An arginine standing one helical turn from two acidic residues marks the binding site on this target, a GTP-binding protein from Pseudomonadota. The site is helical, with charged side chains surrounding a few leucines and a methionine. The binder was a 126-residue nanobody, numbered sequentially along its chain. All structures and outcomes here are computed predictions, and none has been checked by experiment.

Target sequence: MNVDHHDLHHEFPEYAEAIHGLKISSKHFARLFDEYHALTSKVEALEDNGSPVADTELEGMKKQRLKLKDELYAMLKAGKA

Starting nanobody: DVQLVESGGGLVQAGGSLRVSCAASGRTFLLRAMGWFRQAPGKEREFVAAIYLILGDTYYADSVKGRFTISRDSAKNTVYLQMNSLKPEDTAVYYCAADKSTDSDPLDSESNYSYWGQGTQVTVSS

Backbone model:
Amino acid sequence: MNVDHHDLHHEFPEYAEAIHGLKISSKHFARLFDEYHALTSKVEALEDNGSPVADTELEGMKKQRLKLKDELYAMLKAGKA
Amino acid sequence: DVQLVESGGGLVQAGGSLRVSCAASGRTFLLRAMGWFRQAPGKEREFVAAIYLILGDTYYADSVKGRFTISRDSAKNTVYLQMNSLKPEDTAVYYCAADKSTDSDPLDSESNYSYWGQGTQVTVSS
Repeated sequence: MNVDHHDLHHEFPEYAEAIHGLKISSKHFARLFDEYHALTSKVEALEDNGSPVADTELEGMKKQRLKLKDELYAMLKAGKA
Repeated sequence: DVQLVESGGGLVQAGGSLRVSCAASGRTFLLRAMGWFRQAPGKEREFVAAIYLILGDTYYADSVKGRFTISRDSAKNTVYLQMNSLKPEDTAVYYCAADKSTDSDPLDSESNYSYWGQGTQVTVSS
């Protein structure tokens, strides 16, 4: 079973060490990580099953996922140097 | 921009129950957490309860644990505070607050919330 292309490791393969380190050292990062993947799983389940939810509801979830991704990226970028 | 509107406040007898609601509108995808604070006359505003909107984790002030329940309706961008076993000490203006994900840790500090409602009065009579 392949991991989805929105998995944080697939999005930022060059940051694998930083992801691991921040998940351990930062409660804030760990929560954002869990939120990102929970929301990603929900969006992908809805897309795969042809969910009856309104398009605006699904679009809102995708915007929220993008916001979480951007925040996670900022933390990874700050840590890689 | 995000707007928060509280409703459901009122007068209730001690020992009674009341539910207040907070509806969020606008760019609600910015919100990661929502919570309730309250301010009684002559006192500092204090934390009551909060919920993370994605994972659903809840947090309560010690003074309300076991009596108050925070919950959400994700389809409506609405958060509720169910208040049971109300005491006169719970009399206050109840404020809804909401936060963007980068600035809110911990949830019990009012300085971590970027958006606030106008408040709804809850009065508990003896």

In the starting model, the binder's CDR1 loop lay against target Lys63, Gln64 and Leu68. CDR2 met target Arg31, Asp34 and Glu35, with binder Asp57 forming a salt bridge to that arginine, and CDR3 reached target Glu71. Each variant was made from, and compared with, the best design so far, called the parent.

The first edit was Ser109 to Asp, at a CDR3 position with no lasting contact with the target. The variant was predicted to bind about as well as the parent, and the edit was not kept. The aspartate found no partner either, which probably left its charge with little to influence.

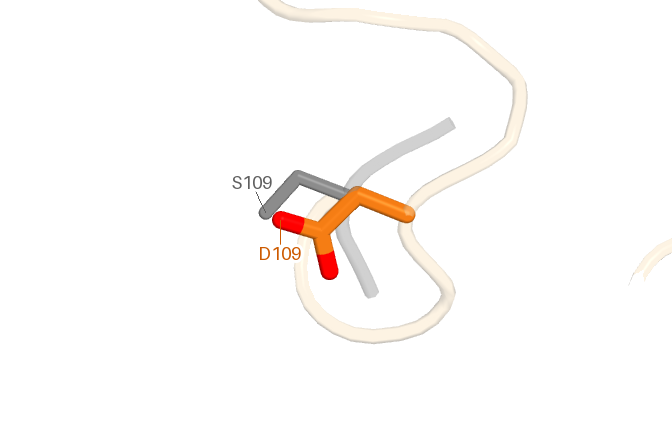
Binder Ser109 to Asp, with the old side chain gray and the new one orange; target residues, blue in these views, are too distant to appear here. Throughout, dashed lines are the polar contacts of just the one model drawn; a bond that most other predictions lack is treated as absent in the text.

Leu31 to Ser changed a CDR1 residue whose backbone hydrogen-bonded to target Gln64. This variant was predicted to bind better and became the parent. Serine made the same backbone bond, so the contacts do not explain the gain. Replacing a hydrophobic side chain that had nothing on the target to pack against may have suited the loop.

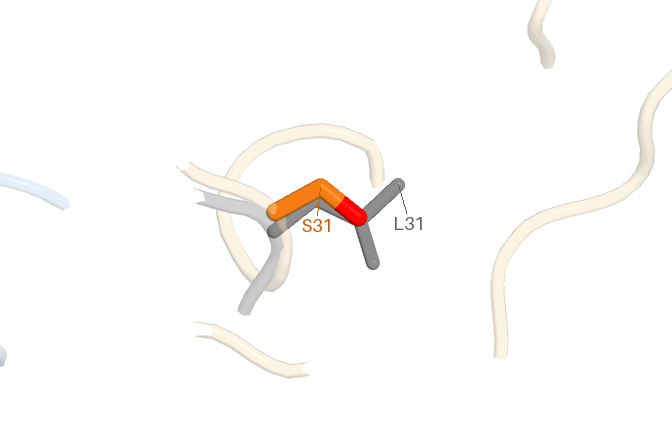
Binder Leu31 to Ser, with no target residue near enough to show.

In CDR3, Ser101 only grazed target Lys67 and Glu71, and the edit was Ser101 to Gly. Predicted binding was essentially unchanged, so serine stayed. Glycine brushed the same two residues, suggesting that the hydroxyl had contributed little.

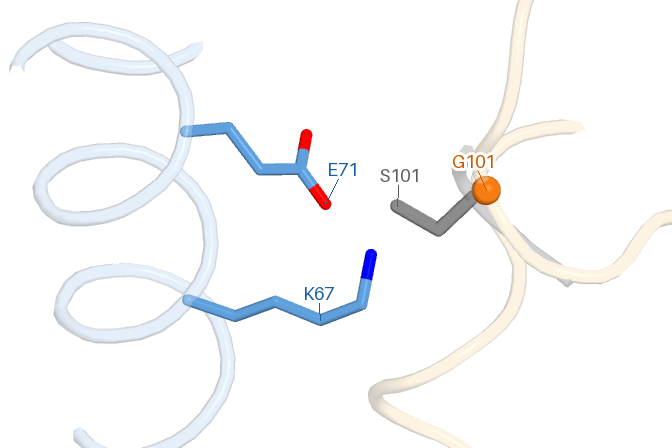
Binder Ser101 to Gly beside target Lys67 and Glu71.

Leu30 to Asn altered a CDR1 residue in slight contact with target Lys67. The result was expected to be a far weaker binder and was dropped. It could not be placed on the target with confidence. The leucine's faint contact hardly accounts for so large a loss, but a polar amide may have failed to support the loop as a hydrophobic side chain did.

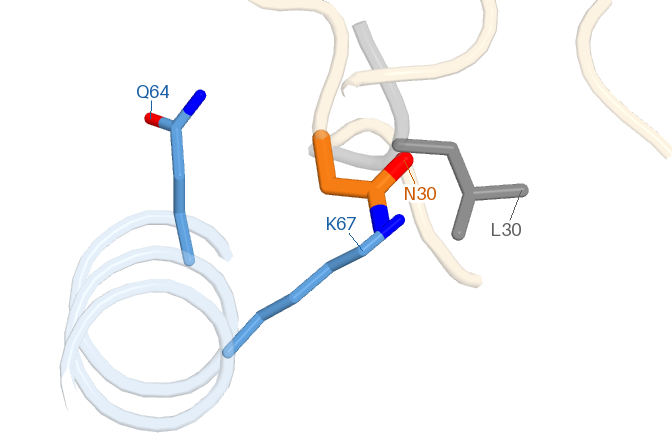
Binder Leu30 to Asn near target Gln64 and Lys67.

Arg32 to Asn, Tyr52 to Phe and Ser114 to Asp came together, one in each loop. Binder Arg32 had packed against target Leu32 and formed a salt bridge with Glu35, Tyr52 had rested on target Arg31, and Ser114 had no regular partner. The combination was predicted to bind far worse and was set aside. No reliable pose emerged. Losing the salt bridge is a plausible cause, since asparagine is short and neutral, but the three edits cannot be separated.

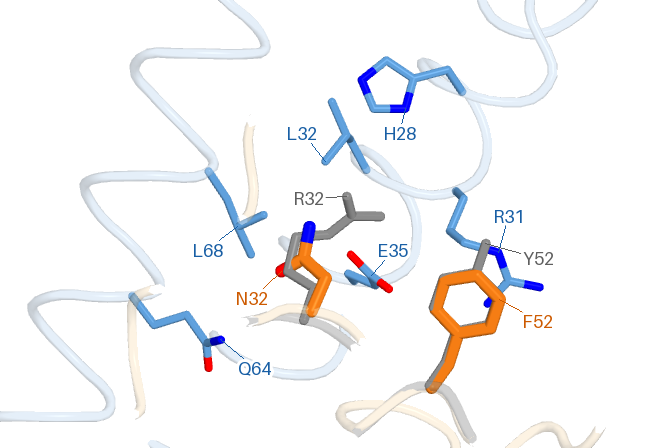
Binder Arg32 to Asn and Tyr52 to Phe, laid onto the parent's pose near target Arg31, Leu32 and Glu35.

Ile54 to Phe enlarged a CDR2 side chain that sat against target Glu35 and Gln64. A far weaker binder was expected, and isoleucine was retained. The variant had no dependable position on the target. Both residues are hydrophobic, so shape was the likely problem: a rigid ring may not fit where a compact, branched side chain did.

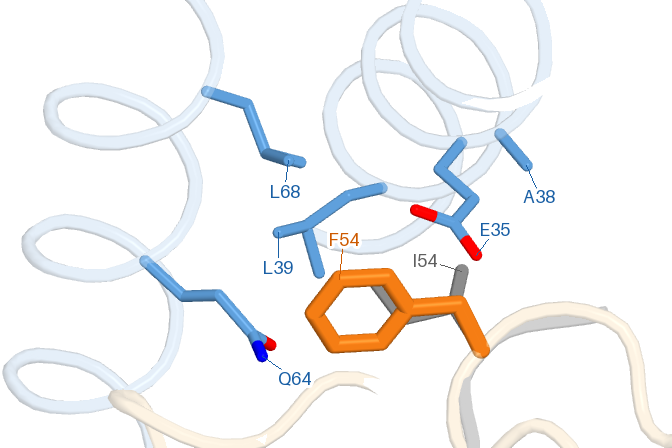
Binder Ile54 to Phe, laid onto the parent's pose among target Glu35, Ala38, Leu39 and Gln64.

Another variant joined Gly56 to Glu in CDR2 with Thr102 to Val and Pro106 to Asn in CDR3. Of the old residues, only Thr102 met the target, lightly at His28. The variant was predicted to bind better, and all three edits were carried forward. Val102 packed against target Glu71, and binder Asp105 gained packing and a hydrogen bond with target His28, while Glu56 and Asn106 made no consistent contact. A better-seated CDR3 may explain the gain, though no single edit can take the credit.

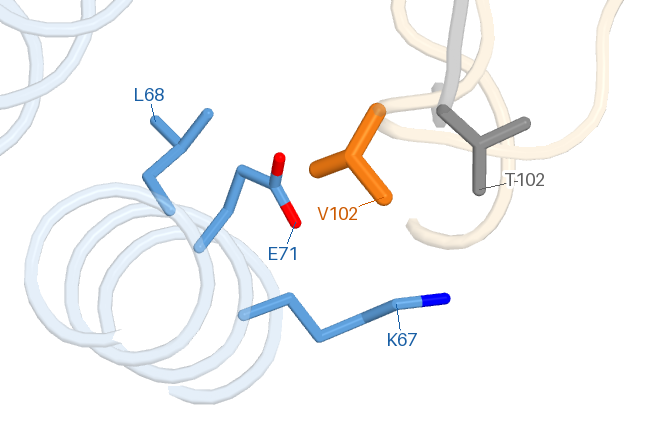
Binder Thr102 to Val near target Lys67, Leu68 and Glu71.

Arg32 to Tyr, Ser101 to Gly and Val102 to Tyr were then combined. In the parent, binder Arg32 bridged to target Glu35, touched Leu32 and lay close to the like-charged Arg31. Ser101 had no stable contact, and Val102 leaned on target Glu71. This set was predicted to bind far worse and was discarded. Tyr32 lay on target Gln64, Lys67 and Leu68, and Gly101 skimmed Lys67. Tyr102 packed on target His28, Leu32 and Glu35, hydrogen-bonding to the histidine and the glutamate. These contacts apparently did not make up for the lost salt bridge or the added bulk. The glycine edit, neutral earlier on its own, was the least likely cause.

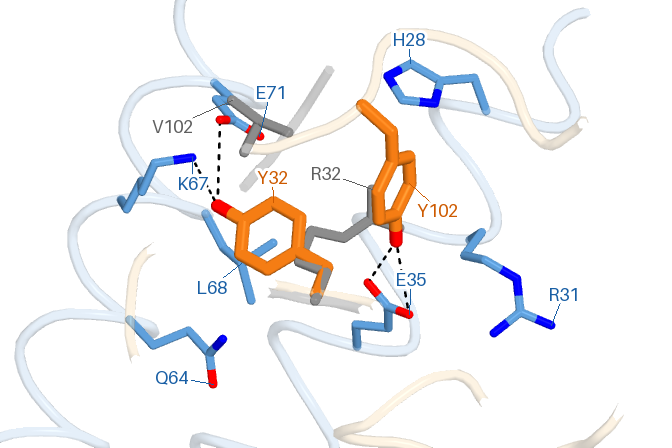
Binder Arg32 to Tyr and Val102 to Tyr, with target His28, Glu35, Gln64, Lys67 and Leu68.

Asp103 to Glu lengthened, by one methylene, a CDR3 residue that had no persistent contact. The variant was expected to be a stronger binder and took over as parent. Glu103 sat near target Glu71, a like-charge pairing that does not explain the improvement. CDR1 also changed partners: Leu30 gained packing on target Leu39 and Met61, and Arg27 approached the positive target Lys63. Binder Phe29 left Lys63, Ser31 lost its bond to Gln64, and Arg32 came off target Leu32. The benefit may have been indirect, through the hydrophobic contact made by Leu30.

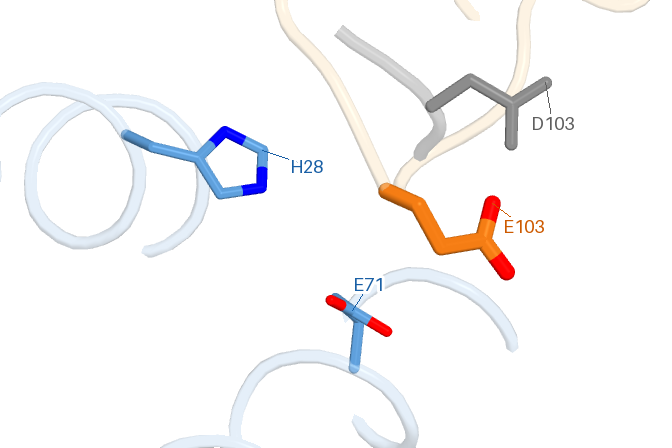
Binder Asp103 to Glu near target His28 and Glu71.

Leu30 to Tyr, Arg32 to Asn and Tyr52 to Thr changed three interface residues at once. Leu30 had nestled against target Leu39, Met61 and Gln64. Binder Arg32 had held Glu35 by packing and a salt bridge, and Gln64 by a backbone hydrogen bond, while Tyr52 lay on target Arg31. Predicted binding was far worse, and the parent stood. The model gave no trustworthy pose. Crowding at position 30, lost charge at 32 and a lost ring at 52 could each have contributed.

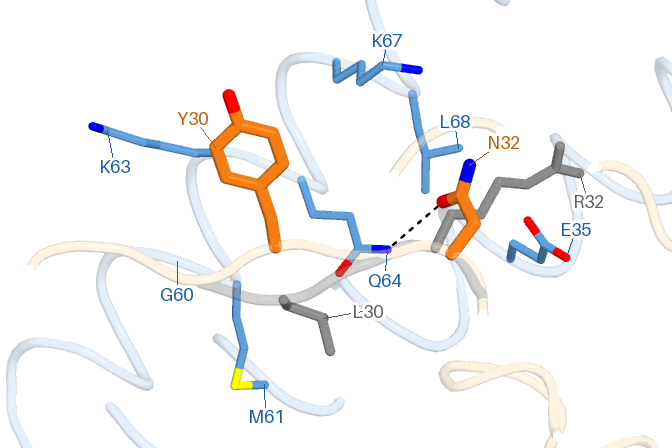
Binder Leu30 to Tyr and Arg32 to Asn near target Glu35, Met61 and Gln64.

Leu55 to Asp put a charge on a CDR2 residue that packed against target Glu35. The variant was predicted to bind worse and was not kept. Asp55 formed a salt bridge with target Arg31, but the pose shifted: binder Leu30 left Leu39 and Met61, and Phe29 settled on target Gly60, Met61 and Gln64. An acid was probably a poor substitute for leucine beside the acidic Glu35, even with an arginine in reach.

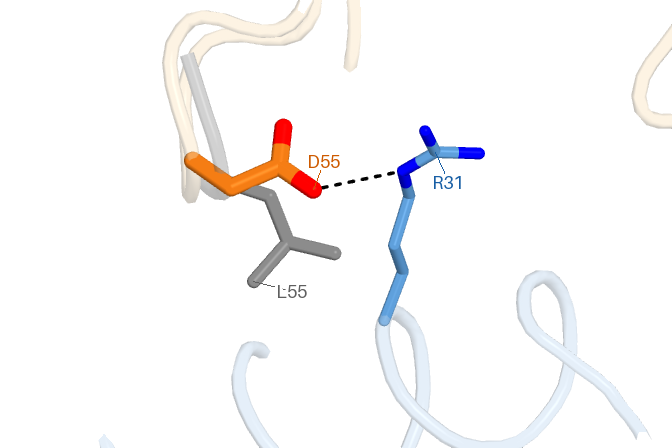
Binder Leu55 to Asp beside target Arg31, with the parent laid onto the new pose.

Asp99 to Tyr replaced a CDR3 residue that formed a salt bridge with target Lys67. The variant was expected to bind much as the parent did, and aspartate stayed. Tyrosine made no steady contact, and binder Leu30 and Arg32 lost packing on target Leu39 and Glu35, respectively. However, binder Lys100 gained a backbone hydrogen bond to Lys67, and Leu55 reached target Asp34. Either these gains offset the losses or the salt bridge was worth little.

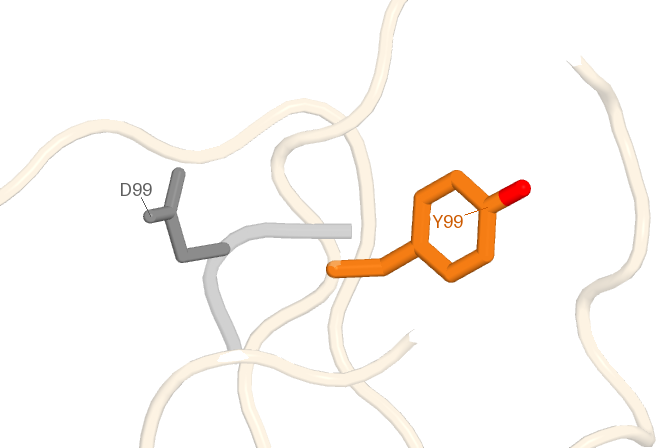
Binder Asp99 to Tyr, with the parent laid onto the new pose and no target residue close enough to draw.

Val102 to His altered a residue that now packed against target Lys67 and Glu71 and made a backbone hydrogen bond to His28. A weaker binder was predicted, so valine remained. Histidine kept none of these contacts, and CDR1 returned to its earlier partners, with Leu30 off target Leu39 and Met61. The polar ring may have been less suited than valine to lying along the carbon stems of lysine and glutamate.

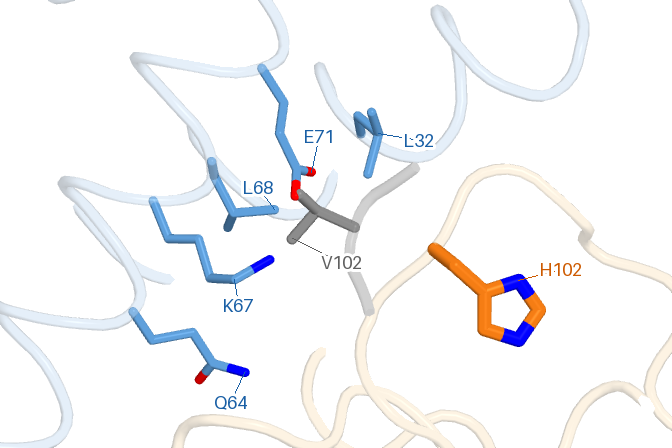
Binder Val102 to His near target Lys67, Leu68 and Glu71.

Arg27 to Lys, Thr28 to Ser and Leu30 to Ser all fell in CDR1. Arg27 had been near target Lys63, Thr28 had packed on target Thr56 and Glu57, and Leu30 on Leu39, Met61 and Gln64. Together the edits were predicted to bind worse and were rejected. Lys27 and Ser28 made no lasting contact, and Ser30 had only a backbone hydrogen bond to Gln64. Binder Tyr59 gained a hydrogen bond to target Arg31, but Ile54 left Ala38 and Asp99 lost its salt bridge. Reduced nonpolar packing is a likely reason, although the blame cannot be assigned to one edit.

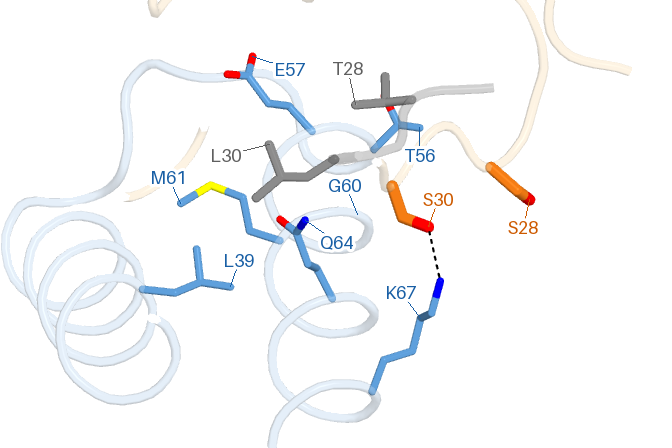
Binder Leu30 to Ser and Thr28 to Ser near target Leu39, Thr56, Glu57, Met61 and Gln64.

Val102 to Leu added a carbon to the residue that met target His28, Lys67 and Glu71. Predicted binding stayed about level, and the parent was unchanged. Leucine only brushed His28, and CDR1 again reverted, with Leu30 leaving target Leu39 and Met61. Since histidine caused a similar rearrangement and fared worse, aliphatic character at position 102 may have mattered more than any particular contact.

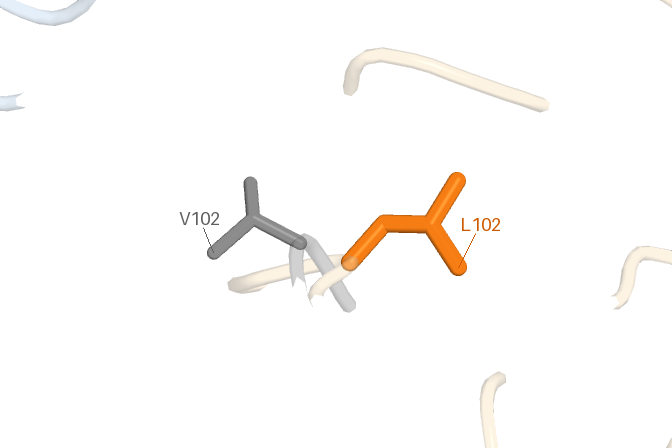
Binder Val102 to Leu, with the parent laid onto the new pose and no target residue within drawing distance.

Asp105 to His changed the CDR3 residue that both packed against and hydrogen-bonded to target His28. This variant was expected to be a weaker binder and was not adopted. The packing survived but the hydrogen bond did not, and CDR1 fell back to its earlier contacts. A carboxylate was probably the better partner for a histidine flanked by target Lys27 and Arg31.

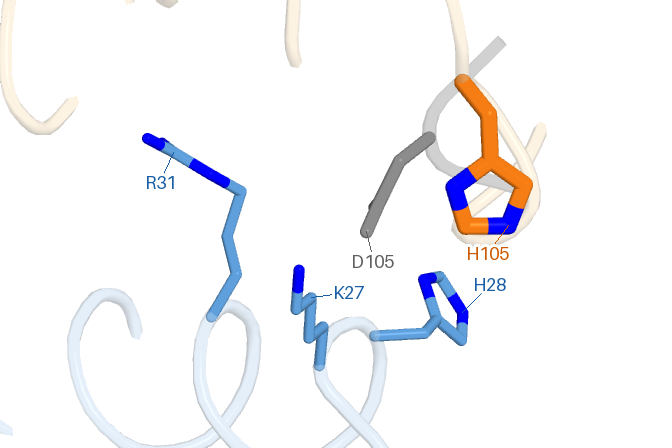
Binder Asp105 to His near target Lys27, His28 and Arg31.

Tyr52 to Glu replaced the CDR2 ring that rested on target Arg31. The variant was predicted to bind far worse, and tyrosine was kept. Glu52 still packed on the arginine and even formed a salt bridge with it, but binder Leu30 lost its packing on Gln64 and Arg32 its packing on Glu35. A broad aromatic face may suit this arginine better than another acid does, particularly with binder Asp57 and target Glu35 nearby.

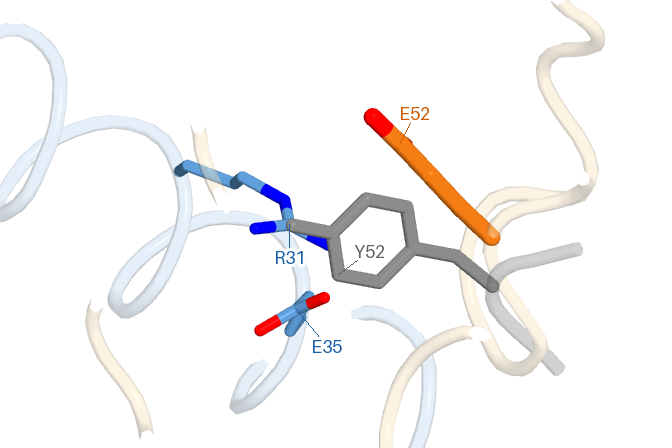
Binder Tyr52 to Glu beside target Arg31 and Glu35.

The best design overall carried Leu31 to Ser, Gly56 to Glu, Thr102 to Val, Asp103 to Glu and Pro106 to Asn. It was predicted to bind far better than the starting nanobody, with moderate confidence in the modelled interface.

Final nanobody: DVQLVESGGGLVQAGGSLRVSCAASGRTFLSRAMGWFRQAPGKEREFVAAIYLILEDTYYADSVKGRFTISRDSAKNTVYLQMNSLKPEDTAVYYCAADKSVESDNLDSESNYSYWGQGTQVTVSS

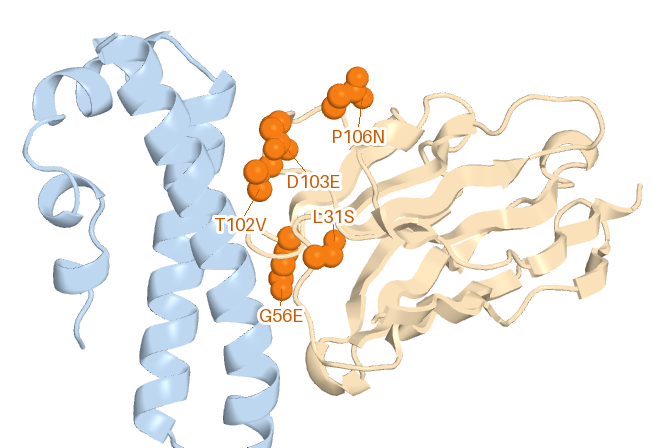
The final complex, with the target pale blue, the binder pale orange and the side chains that differ from the start as orange spheres.

For this target, the predictions favored well-fitted nonpolar side chains supported by a few charged partners. On the binder, that meant leucine at position 30, near target Leu39, Met61 and Gln64; isoleucine at 54, against Glu35, Ala38 and Leu39; and leucine at 55, on Glu35. Target Arg31 was best met by Tyr52, alongside the Asp57 salt bridge. Binder Arg32 paired with Glu35, and every variant lacking it did far worse, though always with other edits present. In CDR3, the models favored valine or leucine at 102 and aspartate at 105 for target His28. They also preferred serine at 31 and glutamate at 103, for reasons the direct contacts left unclear, while the Asp99 salt bridge appeared dispensable.

The predictions argued against a polar residue at 30, an aromatic ring at 54, and histidine at 102 or 105. They also disfavored acids at 52 or 55: each gained a salt bridge to target Arg31, yet each was predicted to bind worse than the uncharged residue it replaced.